Tuning a nanobody against an Hsp20 family protein

An isoleucine on one of the target's strands offers its backbone to a partner chain, and the starting nanobody's CDR3 lay alongside it like an extra strand. The target is an Hsp20/alpha crystallin family protein from Thermoprotei. Every structure and outcome here came from computer prediction, and none from an assay.

Target sequence: MSSFDEMFERVRREIRRLMREIEEEFEEDRPMWTTDGILEPLISMERFPDKYVLLIDLPYADLRALSIDLRGRRVIIECRLREEIRFSRWTVTREAVFNRYYTEVELPEDVDLAGAYIEKDDLKKIVKIVVPRRRI

Starting nanobody: QVQLQESGGGLVQAGGSLRLSCAASGSVTSNYSLTWYRQAPGKQREWVATMSPKGSTKYASSVEGRFTLSRDNAKNTVYLQMNSLKPEDTAVYYCNLGQRNIKYWGQGTQVTVSS

Predicted structure:
């Protein structure tokens, strides 16, 4: 098996792990993906005295196609995968095919969107959104 | 929005016990998971234990048998009972709450175990 094959298998395992982790850590009856080929990316939100930091984990994404829309207190994130990912569940006859990430995240009430900024790590496929908090 | 507050850390002698608390407030649903991580100086953050939304638990091999998770749903609080503490358990302990696709981090609580 080539090193490229090994890398692609690692990415597939990471997405499967993300799907299982979401199902185990969130609502068990609600899948974090759709039959339309949409994945919800894992998001880590950390609060600091002066800011919020969102880290968005987008394995296998094509970050050249990243779309982030900041409207009021909503962040809308969409990004296609570099290639479709297919996998079959042992107990399900349908093939699952995924082609993009999509999610919406509501920010806290005390955000200052004017100072918000985005950093991308194309190597790790991680997107960081920093949103200042309003002083008062 | 979800905010987390860890508490219960401190200084304890080897062989002693502490109970950590992670209290969740804000837009917490009934179906959340809660994970404890710890980070010793100069090391990567390490997974300690997870409680699933349905209440099942998993533990890192280094703490299994010594640490126990429990939950108070009325208070949206998860506890980590740490018994038979060792100096190697010294770290900042972070709780992490997951609901839907979002993980929220607390600020951490220091646990120091002296020999």
């Amino acid at each position: 098996m080539s090193s490229f094959d090994e890398m692609f298998e690692r990415v597939r395992r990471e997405i499967r792990r993300l799907m299982r982790e979401i199902e185990e850590e969130f609502e068990e009856d609600r899948p974090m993906w759709t039959t339309d080929g949409i994945l919800e990316p894992l998001i880590s939100m950390e609060r600091f005295p002066d800011k919020y930091v969102l880290l968005i984990d987008l394995p296998y994404a094509d970050l050249r196609a990243l779309s982030i829309d900041l409207r009021g207190r909503r962040v809308i994130i969409e990004c296609r995968l570099r290639e479709e990912i297919r996998f079959s569940r042992w107990t399900v006859t349908r093939e699952a095919v995924f082609n993009r990430y999509y999610t919406e995240v509501e920010l806290p009430e005390d955000v200052d969107l004017a100072g918000a900024y985005i950093e991308k790590d194309d190597l790790k496929k991680i997107v960081k959104i920093v949103v200042p908090r309003r002083r008062i | 929005q979800v905010q987390l507050q860890e508490s219960g850390g401190g200084l304890v002698q080897a062989g002693g016990s502490l109970r950590l608390s992670c209290a969740a407030s804000g837009s917490v649903t009934s179906n959340y998971s809660l994970t404890w991580y710890r980070q010793a100086p100069g090391k990567q953050r390490e997974w300690v234990a997870t409680m699933s939304p349905k209440g099942s638990t998993k533990y890192a091999s280094s703490v299994e048998g010594r640490f126990t998770l429990s939950r108070d749903n009325a208070k949206n609080t998860v506890y980590l009972q740490m018994n038979s503490l060792k100096p190697e358990d010294t770290a900042v302990y972070y709780c992490n709450l997951g609901q839907r696709n979002i993980k929220y981090w607390g600020q951490g609580t220091q646990v120091t175990v002296s020999s």

Residues are numbered sequentially along each chain, with no antibody scheme. All changes were in the binder, and each variant was built on and compared with the best design so far, called the reference.

The first variant combined K54N and N101R. Binder K54 had no steady partner, while N101 touched target M32 and E40 and hydrogen-bonded to T103 and the backbones of P41 and I43. The pair was predicted to be highly detrimental to binding. The variant could not be placed reliably, perhaps because arginine cannot reproduce asparagine's short-range hydrogen bonds.

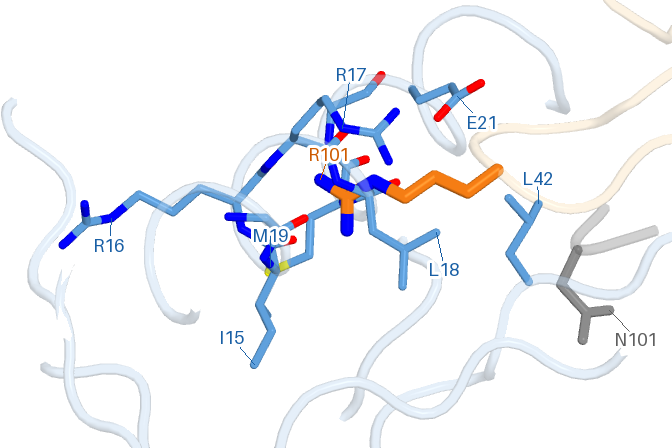
N101R laid onto the earlier design's pose near target I15, M19 and L42, with the old side chain gray, the new one orange and target residues blue. Only one of the repeated predictions is pictured each time, with dashes for its possible hydrogen bonds; some don't hold up in repeat predictions, and the text doesn't count them.

Next came K58R and G98L. Binder K58 formed a salt bridge with target E24, and G98 grazed F26. This pair was worth a look because it improved predicted binding, and it became the reference. The pose shifted, R58 had no steady partner, and L98 only brushed target L42, so the contacts do not explain the gain.

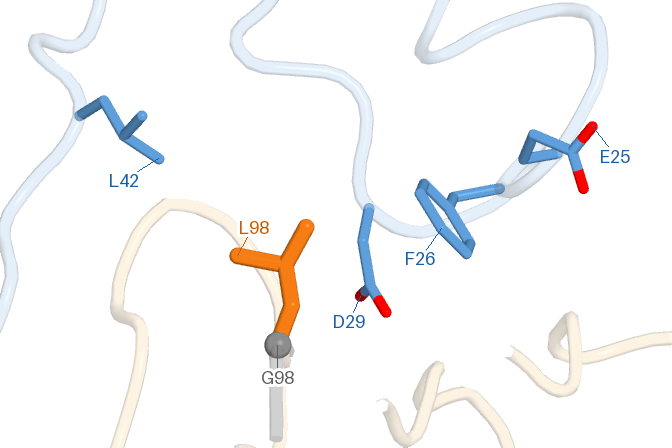
G98L with target E25, F26, D29 and L42.

R58N and R100A followed. Binder R58 had no regular contact, but R100 formed a salt bridge with target E40. In this variant, the binder's modelled hold was far weaker, with no dependable pose. Losing the charge opposite E40 is a plausible cause.

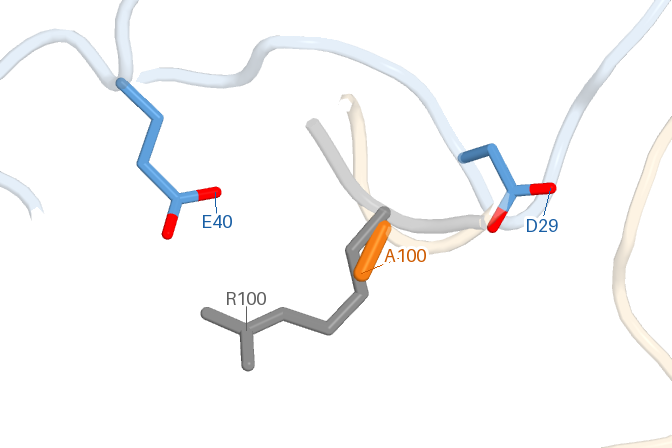
R100A laid onto the earlier design's pose, with target D29 and E40.

K54H replaced a lysine that now formed a salt bridge with target E27. It was predicted to be neutral, and the reference stayed. Histidine found no steady partner, suggesting that the bridge contributed little.

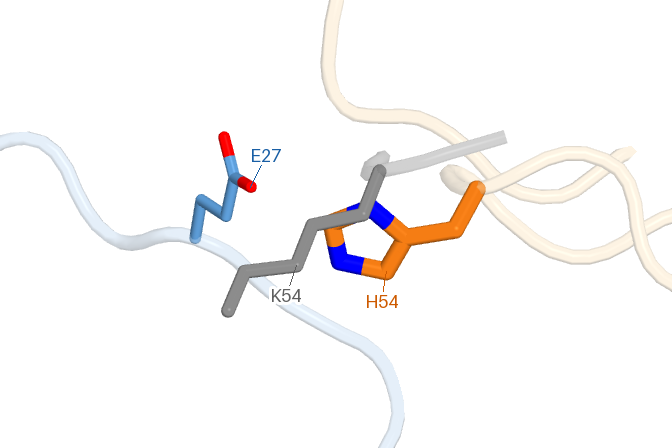
K54H with target E27.

N31S was then paired with K103F. Binder N31 skimmed target D29, while K103 rested on L42 and made backbone hydrogen bonds with I43 and M45. The pair strengthened predicted binding and was carried forward. S31 still skimmed D29, whereas F103 kept the lysine's contacts and reached target I15. Binder R45 and W105 also gained target M7 and V11, respectively. A hydrophobic ring probably suits this nonpolar helix face, though neither change was tested alone.

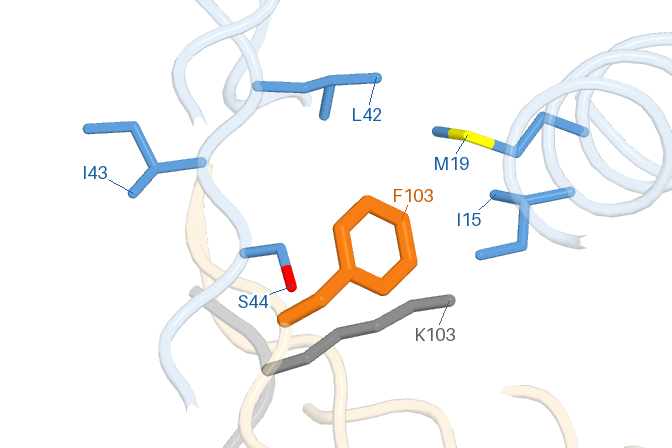
K103F with target I15, M19, L42, I43 and S44.

S56T altered a serine hydrogen-bonded to target E25. The computed hold was about the same, so the reference stood. Threonine kept both the hydroxyl group and the bond.

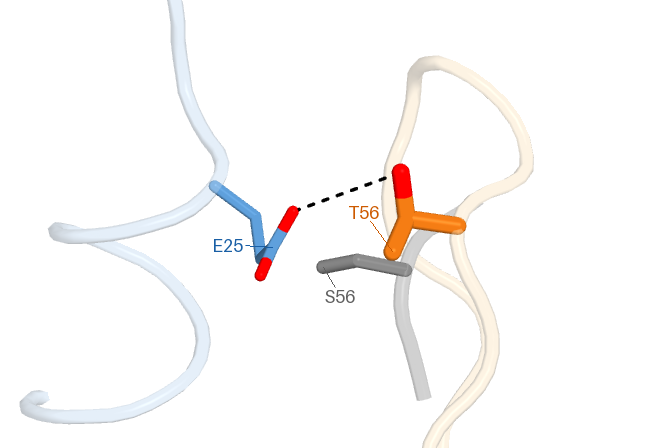
S56T with target E25.

S56R came with F103I. Binder S56 bonded to target E25, and F103 touched I15 and L42 while pairing with the strand. Together, the changes were likely neutral for predicted binding and were not kept. R56 merely grazed target I22, and I103 exchanged I15 for S44 while retaining L42 and the backbone bonds. Isoleucine may be an adequate hydrophobic substitute, unless the two changes offset each other.

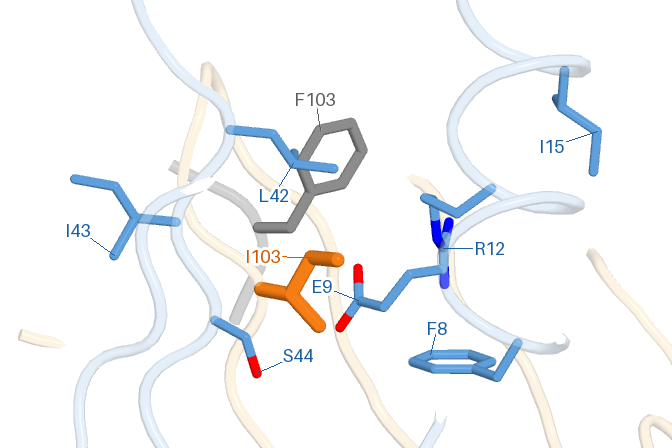
F103I with target I15, L42, I43 and S44.

R58T and Y104F were tried together. Binder R58 now lightly touched target E21, and Y104 lay against M45. The pair impaired predicted binding. F104 still met M45, and T58 had no steady partner. Losing a positive charge near the target's glutamates may have mattered, but so might losing the tyrosine hydroxyl.

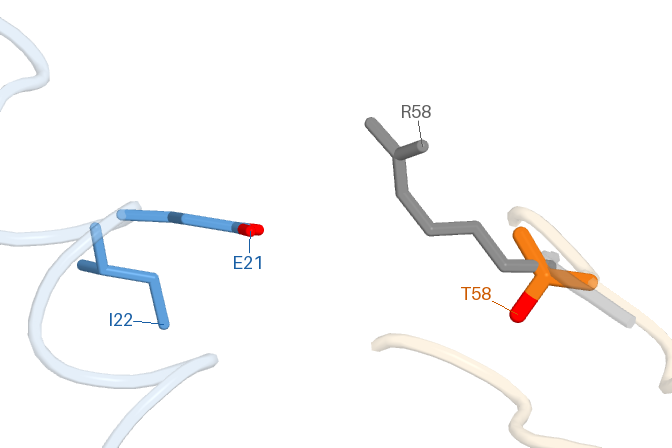
R58T with target E21 and I22.

R58P and L98I changed residues that brushed target E21 and M19, respectively. The modelled hold was weaker. P58 still brushed E21 and I98 met target L18, but binder R45 lost target M7 and binder I102 lost target I43. Proline's constrained backbone or isoleucine's different branching may have disturbed the fit.

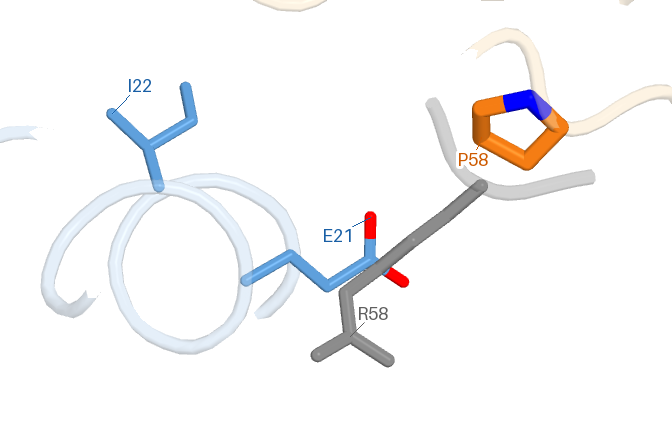
R58P with target E21 and I22.

L98S was combined with N101G. Binder L98 grazed target M19, while N101 touched P31 and E40 and held its bonds to P41, I43 and T103. These changes were predicted to be highly detrimental, and no trustworthy pose emerged. Glycine has no side chain for hydrogen bonding, and serine offers little nonpolar surface, so either could have contributed.

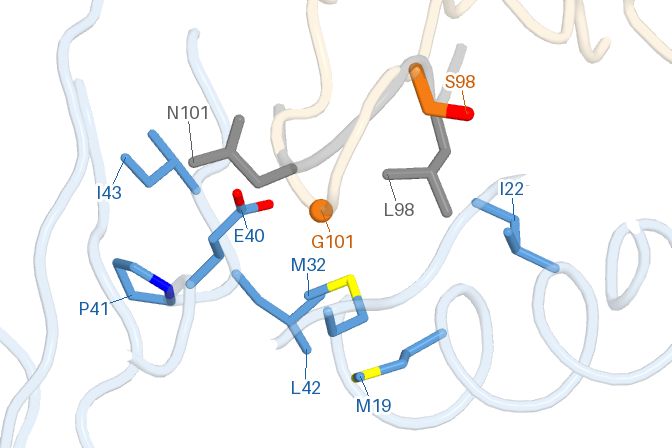
N101G and L98S with target M19, E40, P41, L42 and I43.

K54N returned alongside N101S. Binder K54 skimmed target E24 and E25, and N101 had the same partners as before. The pair greatly impaired predicted binding. N54 gained a hydrogen bond to E25, and S101 touched target L42 and kept the backbone bond to I43, but the bonds to P41 and T103 vanished. Serine is probably too short to stand in for the amide.

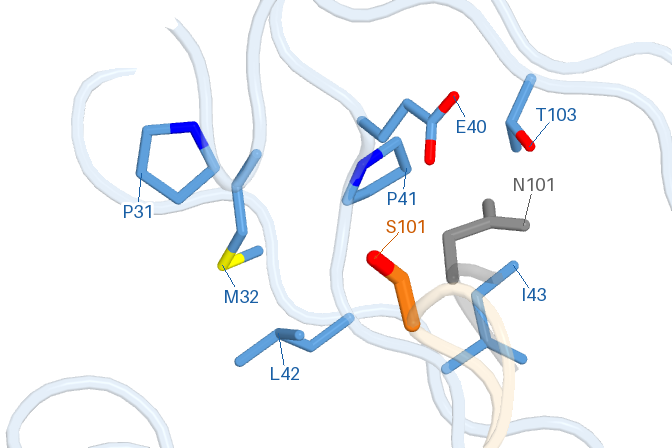
N101S with target E40, P41, L42, I43 and T103.

T35L changed a CDR1 residue with no steady target contact. The binder's predicted hold was stronger, and this variant became the reference. L35 only grazed target E14, while binder P53 lost target F26 and binder I102 lost target I43. These contacts do not account for the gain, although leucine might have altered how the binder sat against the helix.

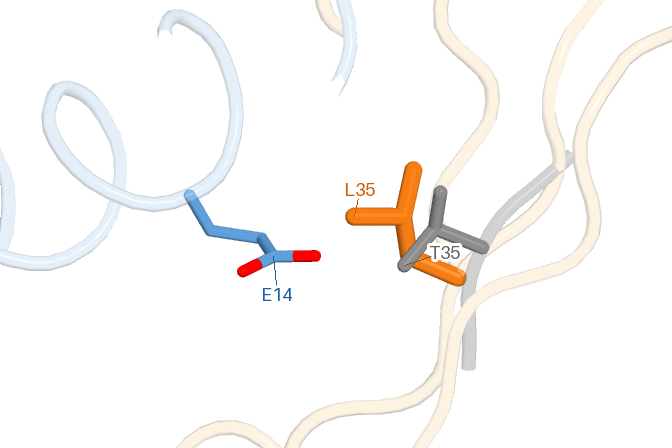
T35L with target E14.

K54Y and N101Y came next. Binder K54 now lay against target E25 and F26, and N101 touched E40 and bonded to P41, I43 and T103. The pair was predicted to be highly detrimental. Y54 kept only F26. Y101 reached target M19, P31 and M32, bonding to the M32 backbone, but lost P41 and T103. Broader contact apparently could not replace those specific hydrogen bonds.

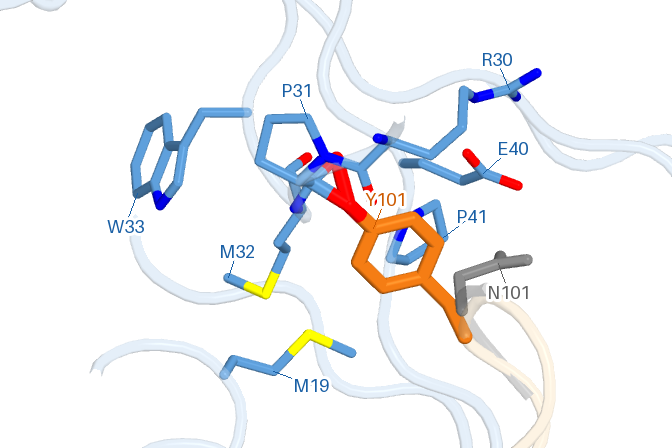
N101Y with target M19, P31, M32, E40 and P41.

R58K was paired with F103A. In this reference, binder R58 formed salt bridges with target E14 and E21 and leaned on the like-charged R17, while F103 covered V11 and I15. The pair reduced predicted affinity. K58 bridged to target E24 instead, and A103 retained only the backbone bonds. Both changes gave up contacts with the helix, so either may have been costly.

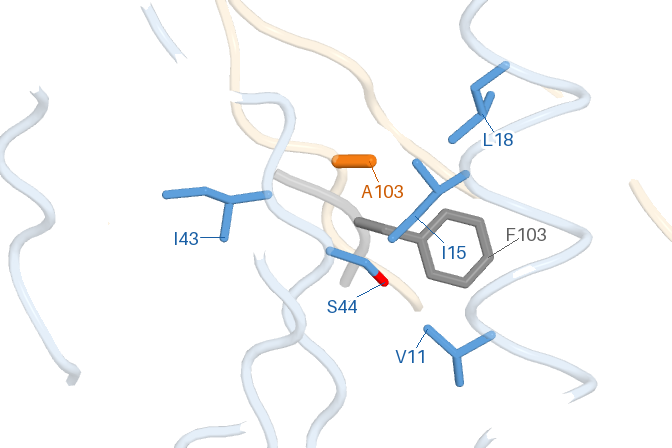
F103A with target V11, I15, L18, I43 and S44.

P53Y and F103W enlarged residues that touched target I22 and the V11 and I15 patch, respectively. The modelled hold was weaker. Y53 moved to target F26, while W103 kept the phenylalanine's contacts and added S44. The cause is unclear, though the larger indole or the loss of proline's rigidity could have been unfavorable.

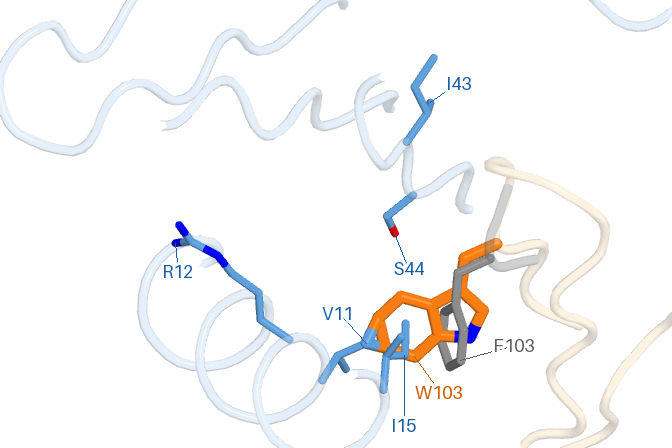
F103W with target V11, R12, I15, I43 and S44.

R100L accompanied F103M. Binder R100 formed its salt bridge with target E40, and F103 sat on V11 and I15. The pair was predicted to be highly detrimental. M103 preserved those contacts and added target L42 and S44, but L100 had no steady partner, and binder Q3, L98 and Y104 lost target R47, M19 and M45, respectively. As with R100A, the missing salt bridge was a likely contributor.

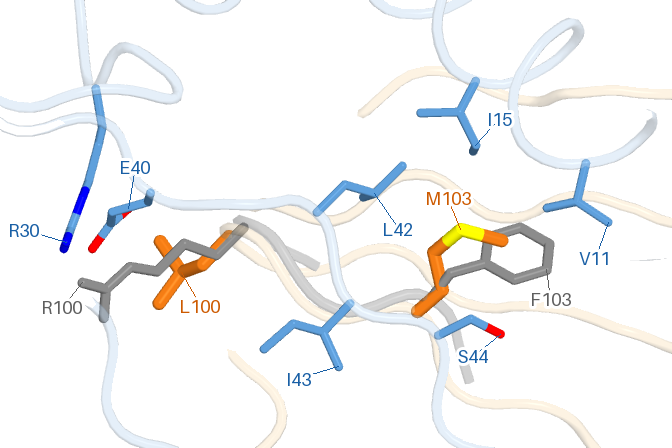
F103M and R100L with target V11, I15, E40, L42 and S44.

L98I was tried again, with F103D. Binder L98 touched target I15 and M19, next to F103 on V11 and I15. These changes sharply impaired predicted binding, leaving the pose unresolved. A carboxylate against that hydrophobic surface would be costly to strip of water, although L98I may also have played a part.

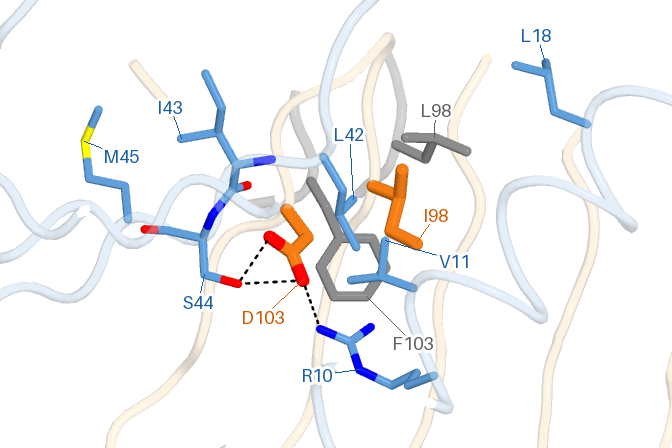
F103D and L98I with target V11, L18, L42, I43 and M45.

L35P was combined with F103Y. Binder L35 brushed target E14, and F103 lay on V11 and I15. The computed hold was far weaker. The pose shifted, with P35 grazing target I22 and Y103 moving to L18 and M19, though its backbone bonds survived. Binder R45, R58 and W105 lost target M7, E21 and V11, respectively. Proline may have distorted the binder's strand, or the added hydroxyl may have suited the nonpolar patch poorly.

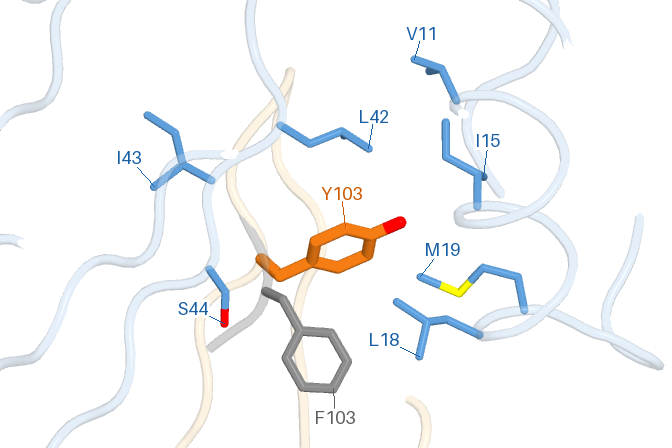
F103Y with target V11, I15, L18, M19 and L42.

The best design overall was the T35L variant, which also carried N31S, K58R, G98L and K103F. It was predicted to bind far better than the start, with a confidently modelled interface.

Final nanobody: QVQLQESGGGLVQAGGSLRLSCAASGSVTSSYSLLWYRQAPGKQREWVATMSPKGSTRYASSVEGRFTLSRDNAKNTVYLQMNSLKPEDTAVYYCNLLQRNIFYWGQGTQVTVSS

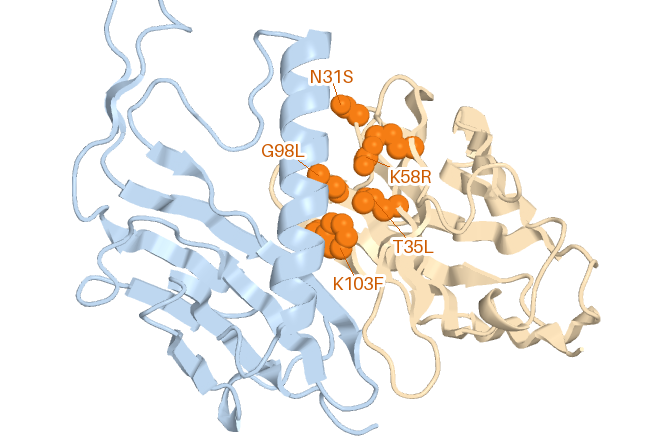
The whole final complex, with the target pale blue, the binder pale orange and side chains that differ from the start as orange spheres.

For this target, the predictions favor a binder that pairs with the strand at I43 and M45 through the backbones of its residues 101, 103 and 105, while covering the nearby helix. They favor asparagine at binder 101, for bonds to target P41 and T103, and arginine at 100, opposite target E40. On the helix, they favor leucine at binder 98 against target I15 and M19, phenylalanine at 103 against V11 and I15, and arginine at 58 between E14 and E21. Leucine at binder 35 helped for reasons that remain unclear.

Binder positions 54 and 56 tolerated histidine and threonine, and isoleucine at 103 was tolerated in one pairing. The predictions argue against replacing binder R100 or N101, putting proline at 35 or 58, or placing a tiny, acidic or larger aromatic side chain at 103. Those cautions all come from paired changes, so each residue's share remains an inference.